Fitting an antibody Fv to a DUF1491 domain-containing protein

This site posed a problem of mixed chemistry: leucine, valine and tyrosine side chains lay among acids and lysines, across helices, strands and loops. Covering nonpolar surface in such a place risks taking water away from a charge without giving it a partner.

The target was a DUF1491 domain-containing protein from Alphaproteobacteria: MVEKRLKTYIWVQSQQWRCTQLNLPIYVLHKGEESAGSVIIKIVLPDGRCKIFSQVREANGIPAWQSWSQDKSPVEEGHADDYVGRRLKIDPDLWVLEIEDPKGLYEFDGKIV

The starting Fv was: VH: EVQLVESGGGLVQPGGSLRLSCAASGFTSSLLQAHWVRQAPGKGLEWVASIWIYSGSASYADSVKGRFTISADTSKNTAYLQMNSLRAEDTAVYYCARLSVSRKFYWGQGTLVTVSS VL: DIQMTQSPSSLSASVGDRVTITCRASQSINNGLAWYQQKPGKAPKLLIYSAYRLASGVPSRFSGSRSGTDFTLTISSLQPEDFATYYCQQRLTNPWTFGQGTKVEIK

In silico complex, binder last:
């Protein structure tokens, strides 16, 4: 991948393709701004608990992923959904993806901070 | 507890207009999408339009493009379908459907639109 | 647009029968497939979402499966309340598209 940032909708399409190849269900829960909208990923675990990751950039401009839970532990789906709802009220340009990943196969394309 | 209530249906002449409403109440999670799905008498389900509530991005079936407009008012938790230039083939029960952030999908009970001379 | 080809268009069955309904997508939709039950005069009721996940309150005699772009709804032992019309729907992309329906009738 070149250093230039992909438009968000193209990046989302690439994730849909990756998840299809890994046989992971992926859903677009909210379609945000096509070019520059930021992304939140909700990972659903077998027990129904979730992890939430927000797309961020580090000071050097390198893309990274920030876990909502500081210790990176799963949270209850209701709490995750409330958080997503609050984020969308503030920033309707966000994309929200949900990935069901019972075997831990999904790999983020950047550092988790 | 959770309810989707459609209203605004009725009898209208060809070329006329109607505005349907879909009011949501009792929901504890955010609603992310609104959809209108119609069913002509004795026929199957046909998707009509959808809107992403927060971004305002809307999509339409080819059969209604240019005639129908979907919209939403997040403060009233209500979605609308403005139907203009109505035709006899638009006669149907119109269902509102809503997607929540928890991926649950809810249906209203429908409102009948009859387009007849 | 993604075409959903549903078969059969109708079937006759007796209480206790195993019923299988199929739906084929014209292109990959991952698991973005839902199944609905509709009785006359009523709104559609969600049975299966994400191809195989049972909606809340739906009896375990209903199940969904996927093989590539082919999706199957199975009713393992048909009950009197199961005589209805069933629809598949892809929910991956707009426009959403439905199969044309399968009417399950009393034999």

Nothing was measured in a lab, so every structure and outcome here was a computed prediction. Binder residues carry H: or L: for the heavy or light chain, numbered sequentially along each, and target residues have no prefix. Each candidate was built on and compared with the baseline, the best design up to that point.

The first candidate, H:T28→V/H:S102→F, was computed to be strongly unfavorable. These small hydroxyl residues in CDR-H1 and CDR-H3 had grazed D82 and D81, respectively, and the mutant could not be placed reliably. Nonpolar groups may have been poor neighbors for those helix acids.

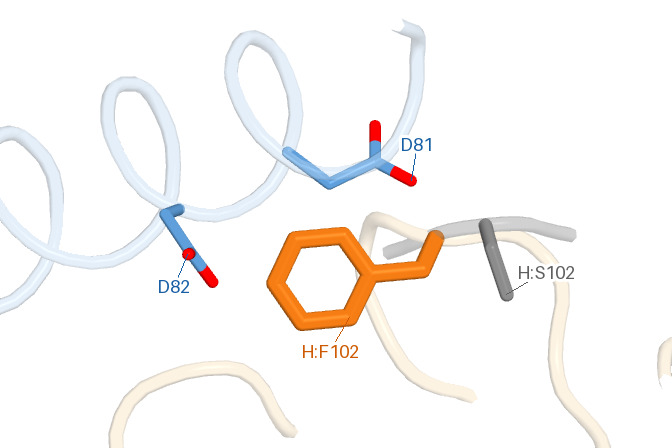
H:S102→F near target D81 and D82, with the old side chain gray, the new one orange and target residues blue. Here and below, any dashes link polar atoms that lie close in one sampled model; the discussion ignores those that don't recur across predictions.

The calculation heavily disfavored H:W52→H/H:Y54→W/H:V101→K. In CDR-H2, H:W52 had lain along V28 through K31, and H:Y54 against H30, L88, K89 and P92. In CDR-H3, H:V101 had touched D81 and V84. No dependable complex emerged, perhaps because both rings changed size while a charge arrived beside V84.

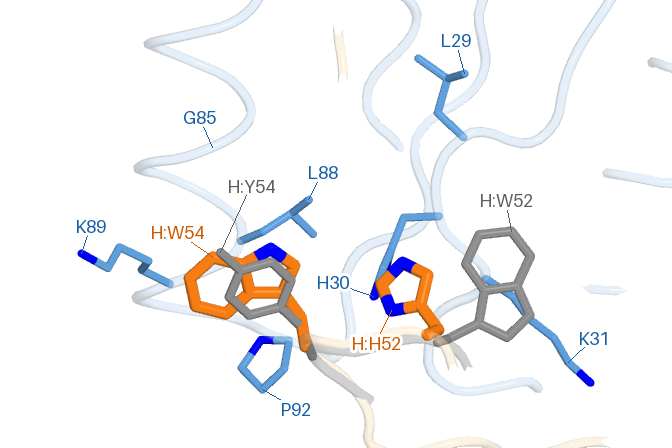
H:Y54→W and H:W52→H laid onto the baseline pose, with target L29, H30, K31, L88, K89 and P92.

H:L32→F/H:Y54→N/H:S55→A was expected to hurt. It enlarged the CDR-H1 leucine resting on L29, removed the ring against L88 and P92, and deleted the CDR-H2 hydroxyl that hydrogen-bonded to the K31 backbone. With the binding mode uncertain, any of these could have been responsible.

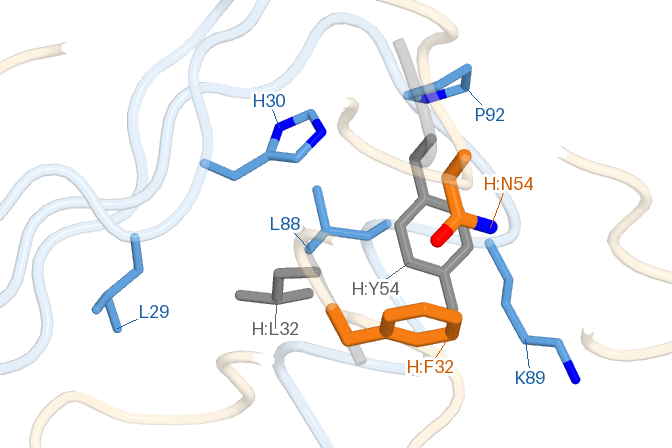
H:Y54→N and H:L32→F overlaid on the baseline pose, near target L29, H30, K31, L88, K89 and P92.

L:N94→L, in CDR-L3, was computed to be favorable and became the baseline. Neither side chain held a steady target contact. Elsewhere, H:L32 reached L88, H:Q33 hydrogen-bonded to the L29 backbone, and the H:Y54 backbone bonded to H30. The effect was presumably indirect, perhaps through how the loops settled together.

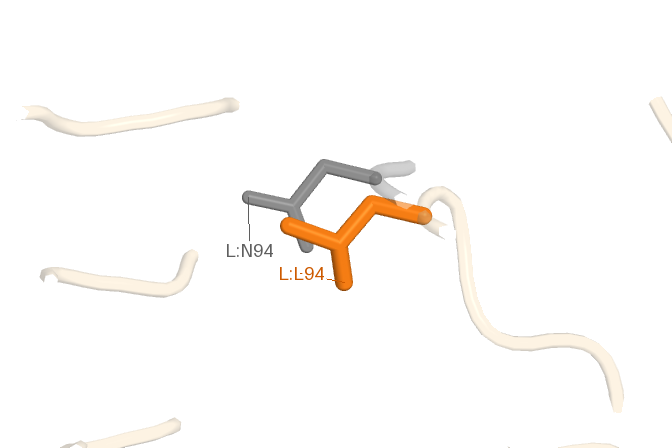
L:N94→L, with no target residue close enough to draw.

H:Q33→D/H:S55→E was expected to hurt badly. These CDR-H1 and CDR-H2 residues had hydrogen-bonded to the L29 and K31 backbone, respectively, and the H:S55 backbone to H30. The mutant had no trustworthy placement. Carboxylates cannot donate hydrogen bonds and are costly to bury, which may have mattered against this strand.

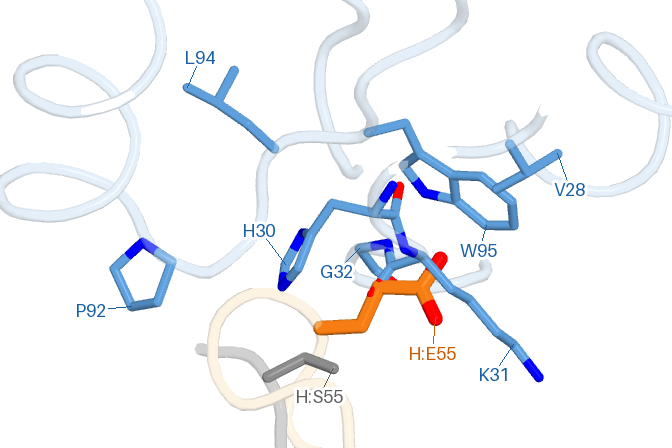
H:S55→E laid onto the baseline pose, among target residues including V28, H30, K31 and P92.

The calculation disfavored H:L32→I/H:V101→I. H:I32 kept L29 but lost L88, while H:I101 added L29 to the D81 and V84 contacts but lost the backbone bond that the valine had by then formed with K42. The H:Q33 bond to L29 and the H:Y54 bond to H30 also went. Hydrophobicity was preserved, so shape was the likelier problem.

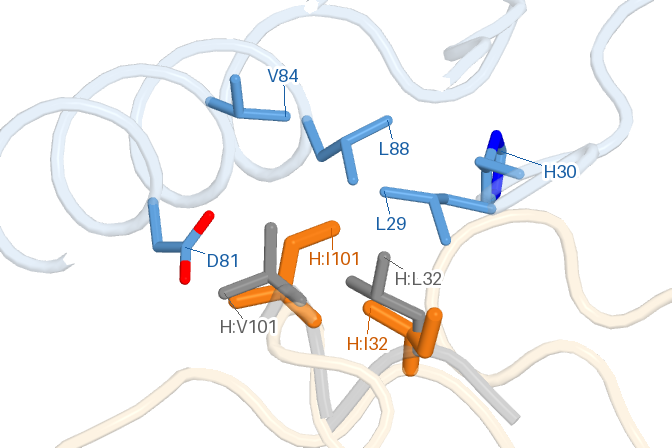
H:V101→I and H:L32→I with target L29, H30, D81, V84 and L88.

H:Y54→N/H:L99→R was computed to be very unfavorable, and its orientation on the target was unresolved. Asparagine offered little to replace the ring against H30, L88, K89 and P92, while arginine put a charge where a CDR-H3 leucine had brushed L29. Both plausibly suited nonpolar surface poorly.

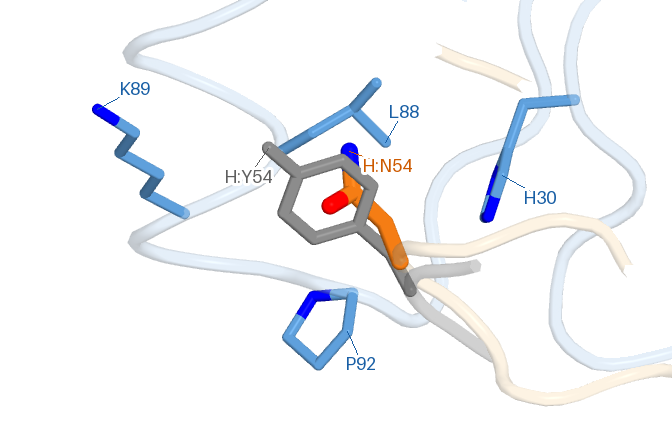
H:Y54→N overlaid on the baseline pose, beside target H30, L88, K89 and P92.

L:Y52→S/L:R91→Q was expected to help, and both mutations were carried forward. Neither position, in CDR-L2 and CDR-L3 respectively, engaged the target steadily before or after. Nearby, L:N30 regained its starting hydrogen bond to the L24 backbone, L:N31 returned to P25, and L:S50 bonded to E100. Smaller side chains may have let the light chain settle closer, though neither mutation could be credited alone.

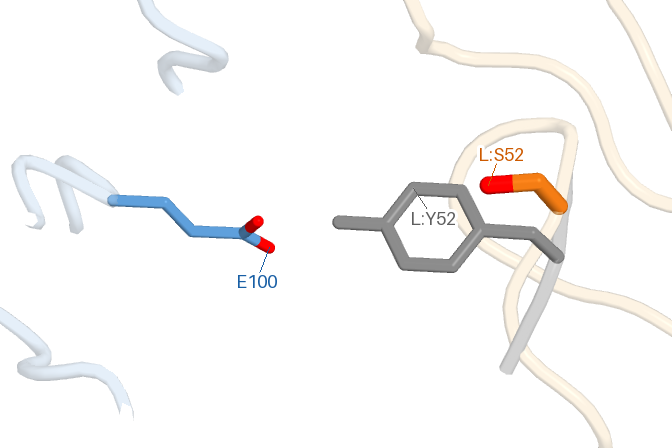
L:Y52→S with target E100.

H:V101→L/L:N30→D was strongly disfavored by the calculation. The leucine kept valine's contacts with K42, D81 and V84, but the CDR-L1 aspartate lost the bond to the L24 backbone. The H:Q33 bond to the V28 backbone and the H:Y54 bond to H30 disappeared too. Suspicion fell on the aspartate, which lacked asparagine's side-chain donor.

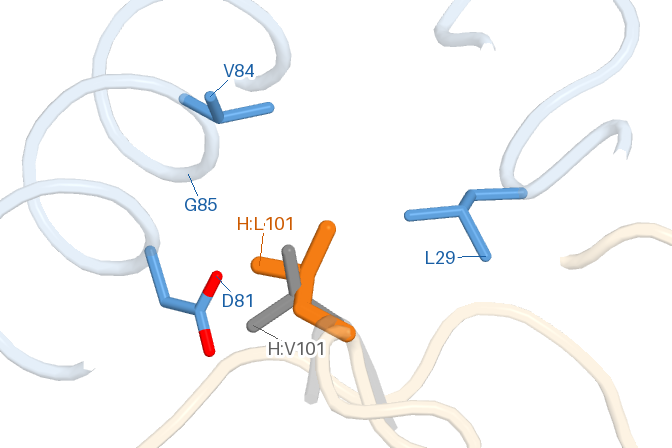
H:V101→L with target L29, D81, V84 and G85.

H:Q33→S/H:A58→T/H:V101→L was computed to be favorable and replaced the baseline. H:S33 gave up glutamine's bonds to the V28 and L29 backbone, and CDR-H2 position H:58 stayed out of steady contact. H:L101 now reached L29 while keeping K42, D81 and V84. The Fv shifted: H:S29 bonded to D82, and L:N30 met P25 and bonded to the I26 backbone, while H:L32 left L88 and H:W52 drew back from V28 and L29. Leucine's reach may have suited this new seating, and its presence here added to the suspicion of L:N30→D.

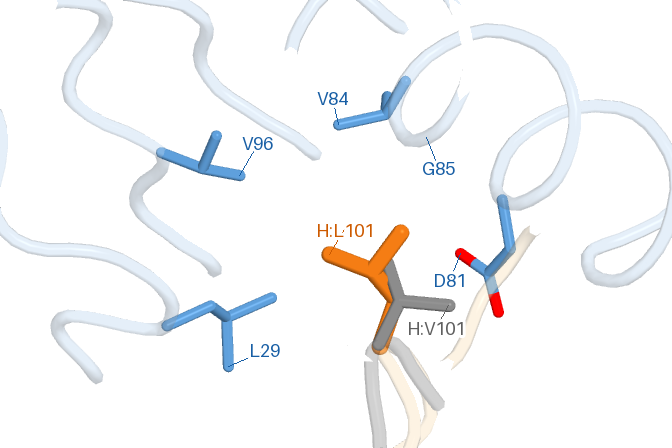
H:V101→L with target L29, D81, V84, G85 and V96.

H:S57→D was computed to be about neutral and was not kept. This CDR-H2 position had no steady target contact with either side chain, so the added charge probably remained in water.

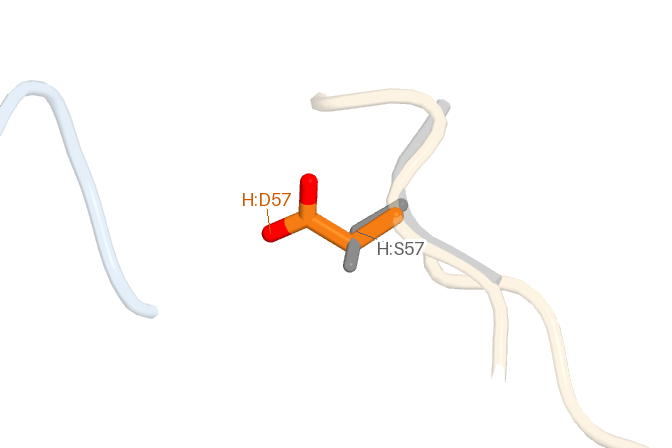
H:S57→D, with no target residue within drawing range.

H:Y54→D/H:R103→Q was expected to hurt severely, and no reliable complex was predicted. Besides exchanging the ring on L88, K89 and P92 for an acid, it removed a CDR-H3 arginine that had lain against Y27 and L29 and formed salt bridges with E98 and E100. Shorter, neutral glutamine was unlikely to fill both roles.

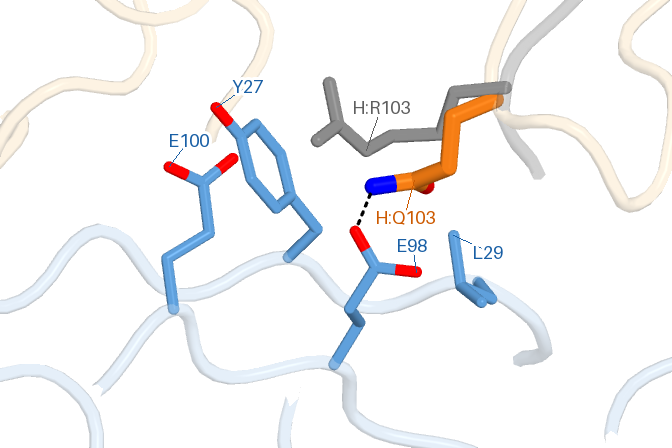
H:R103→Q with target Y27, L29, E98 and E100.

H:W52→F/H:L101→V was computed to be unfavorable. Phenylalanine settled against H30 and K31, where tryptophan had only skimmed L29 and H30, and valine kept K42, D81 and V84 but fell short of L29. The Fv moved, bringing H:Y54 and H:S55 to H30 but separating H:S29 from D82 and L:N30 from P25 and I26. The CDR-H2 gains apparently did not cover those losses.

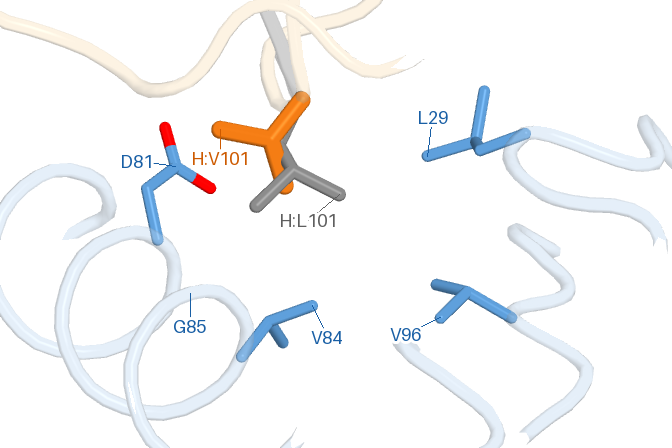
H:L101→V with target L29, D81, V84, G85 and V96.

The calculation came down heavily against H:W52→Y/H:Y54→N/L:I29→R. H:Y52 met H30 and K31, and H:N54 touched H30 and P92 but not L88 or K89. In CDR-L1, L:R29 reached W17, whereas isoleucine had grazed Y27. The shifted Fv gained an H:S55 bond to the K31 backbone, but lost the H:S29 bond to D82, the L:N30 bond to I26 and the H:L101 contact with L29. Leaning toward H30 again seemed a poor trade.

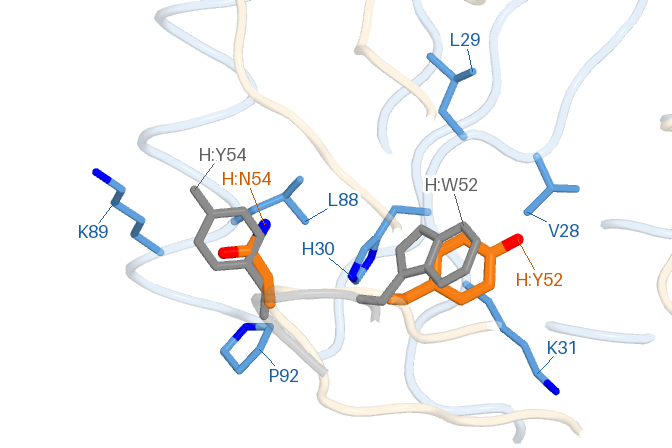
H:Y54→N and H:W52→Y with target V28 through K31, L88, K89 and P92.

H:L101→K/L:N30→M was computed to be highly unfavorable, with no credible placement. Lysine brought a charge to the spot against L29 and V84, which nearby D81 may not have offset. Methionine lacked the amide of L:N30, which had rested on P25 and Y27 and bonded to the I26 backbone.

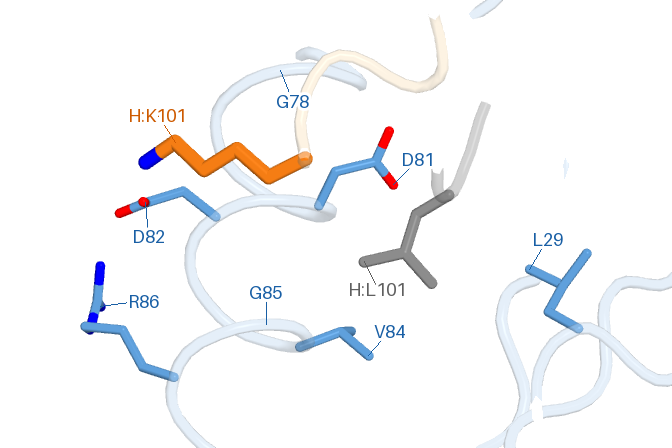
H:L101→K laid onto the baseline pose, among target residues including L29, D81, D82 and V84.

H:L32→I/H:S100→G was expected to hurt substantially. Isoleucine only skimmed L29 and L88, where leucine had sat firmly on L29, and CDR-H3 position H:100 had no steady contact either way. H:S29 lost D82, and L:N30 lost P25 and I26. Isoleucine's branching may have fitted poorly, or glycine may have loosened the loop.

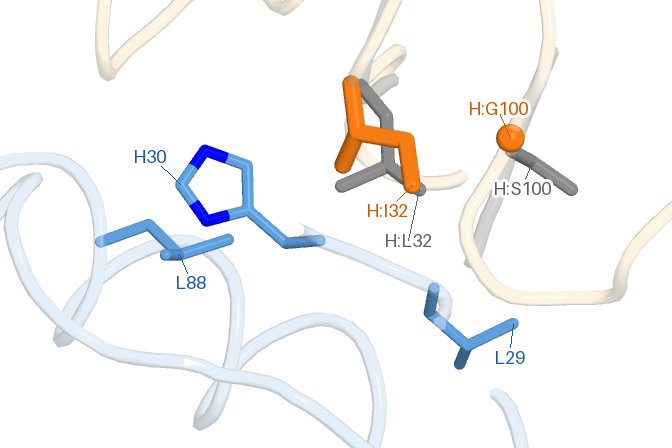
H:L32→I and H:S100→G with target L29, H30 and L88.

The best design overall combined H:Q33→S/H:A58→T/H:V101→L with L:Y52→S/L:R91→Q/L:N94→L. The calculation favored it strongly over the start and modelled its interface with confidence.

Its sequence was: VH: EVQLVESGGGLVQPGGSLRLSCAASGFTSSLLSAHWVRQAPGKGLEWVASIWIYSGSTSYADSVKGRFTISADTSKNTAYLQMNSLRAEDTAVYYCARLSLSRKFYWGQGTLVTVSS VL: DIQMTQSPSSLSASVGDRVTITCRASQSINNGLAWYQQKPGKAPKLLIYSASRLASGVPSRFSGSRSGTDFTLTISSLQPEDFATYYCQQQLTLPWTFGQGTKVEIK

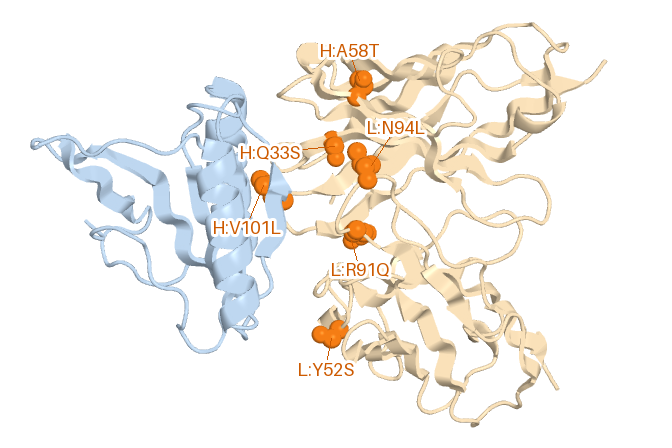
The final complex, with the target pale blue, the binder pale orange and side chains that differ from the start as orange spheres.

For this target, the predictions favored a nonpolar center: leucine at H:32 on L29, leucine at H:101 spanning L29 and V84, and tyrosine at H:54 against L88, K89 and P92. The acids were met by arginines, H:R103 for E98 and E100 and L:R53 for E77, and by small serines, with H:S29 at D82 and H:S30 and H:S102 at D81. Along the P25 to Y27 edge, the favored design used the L:N30 amide at the I26 backbone, L:N31 bonding to Y27 and E100, and L:L92 against Y27.

The predictions argued against lysine at H:101, isoleucine or phenylalanine at H:32, replacing H:Y54, H:R103 or L:N30, and putting acids against the V28 to K31 strand. Those mutations all came in combinations, so each warning remained an inference. Positions without steady contact also deserved attention, since light-chain mutations at such sites twice improved the predicted interface.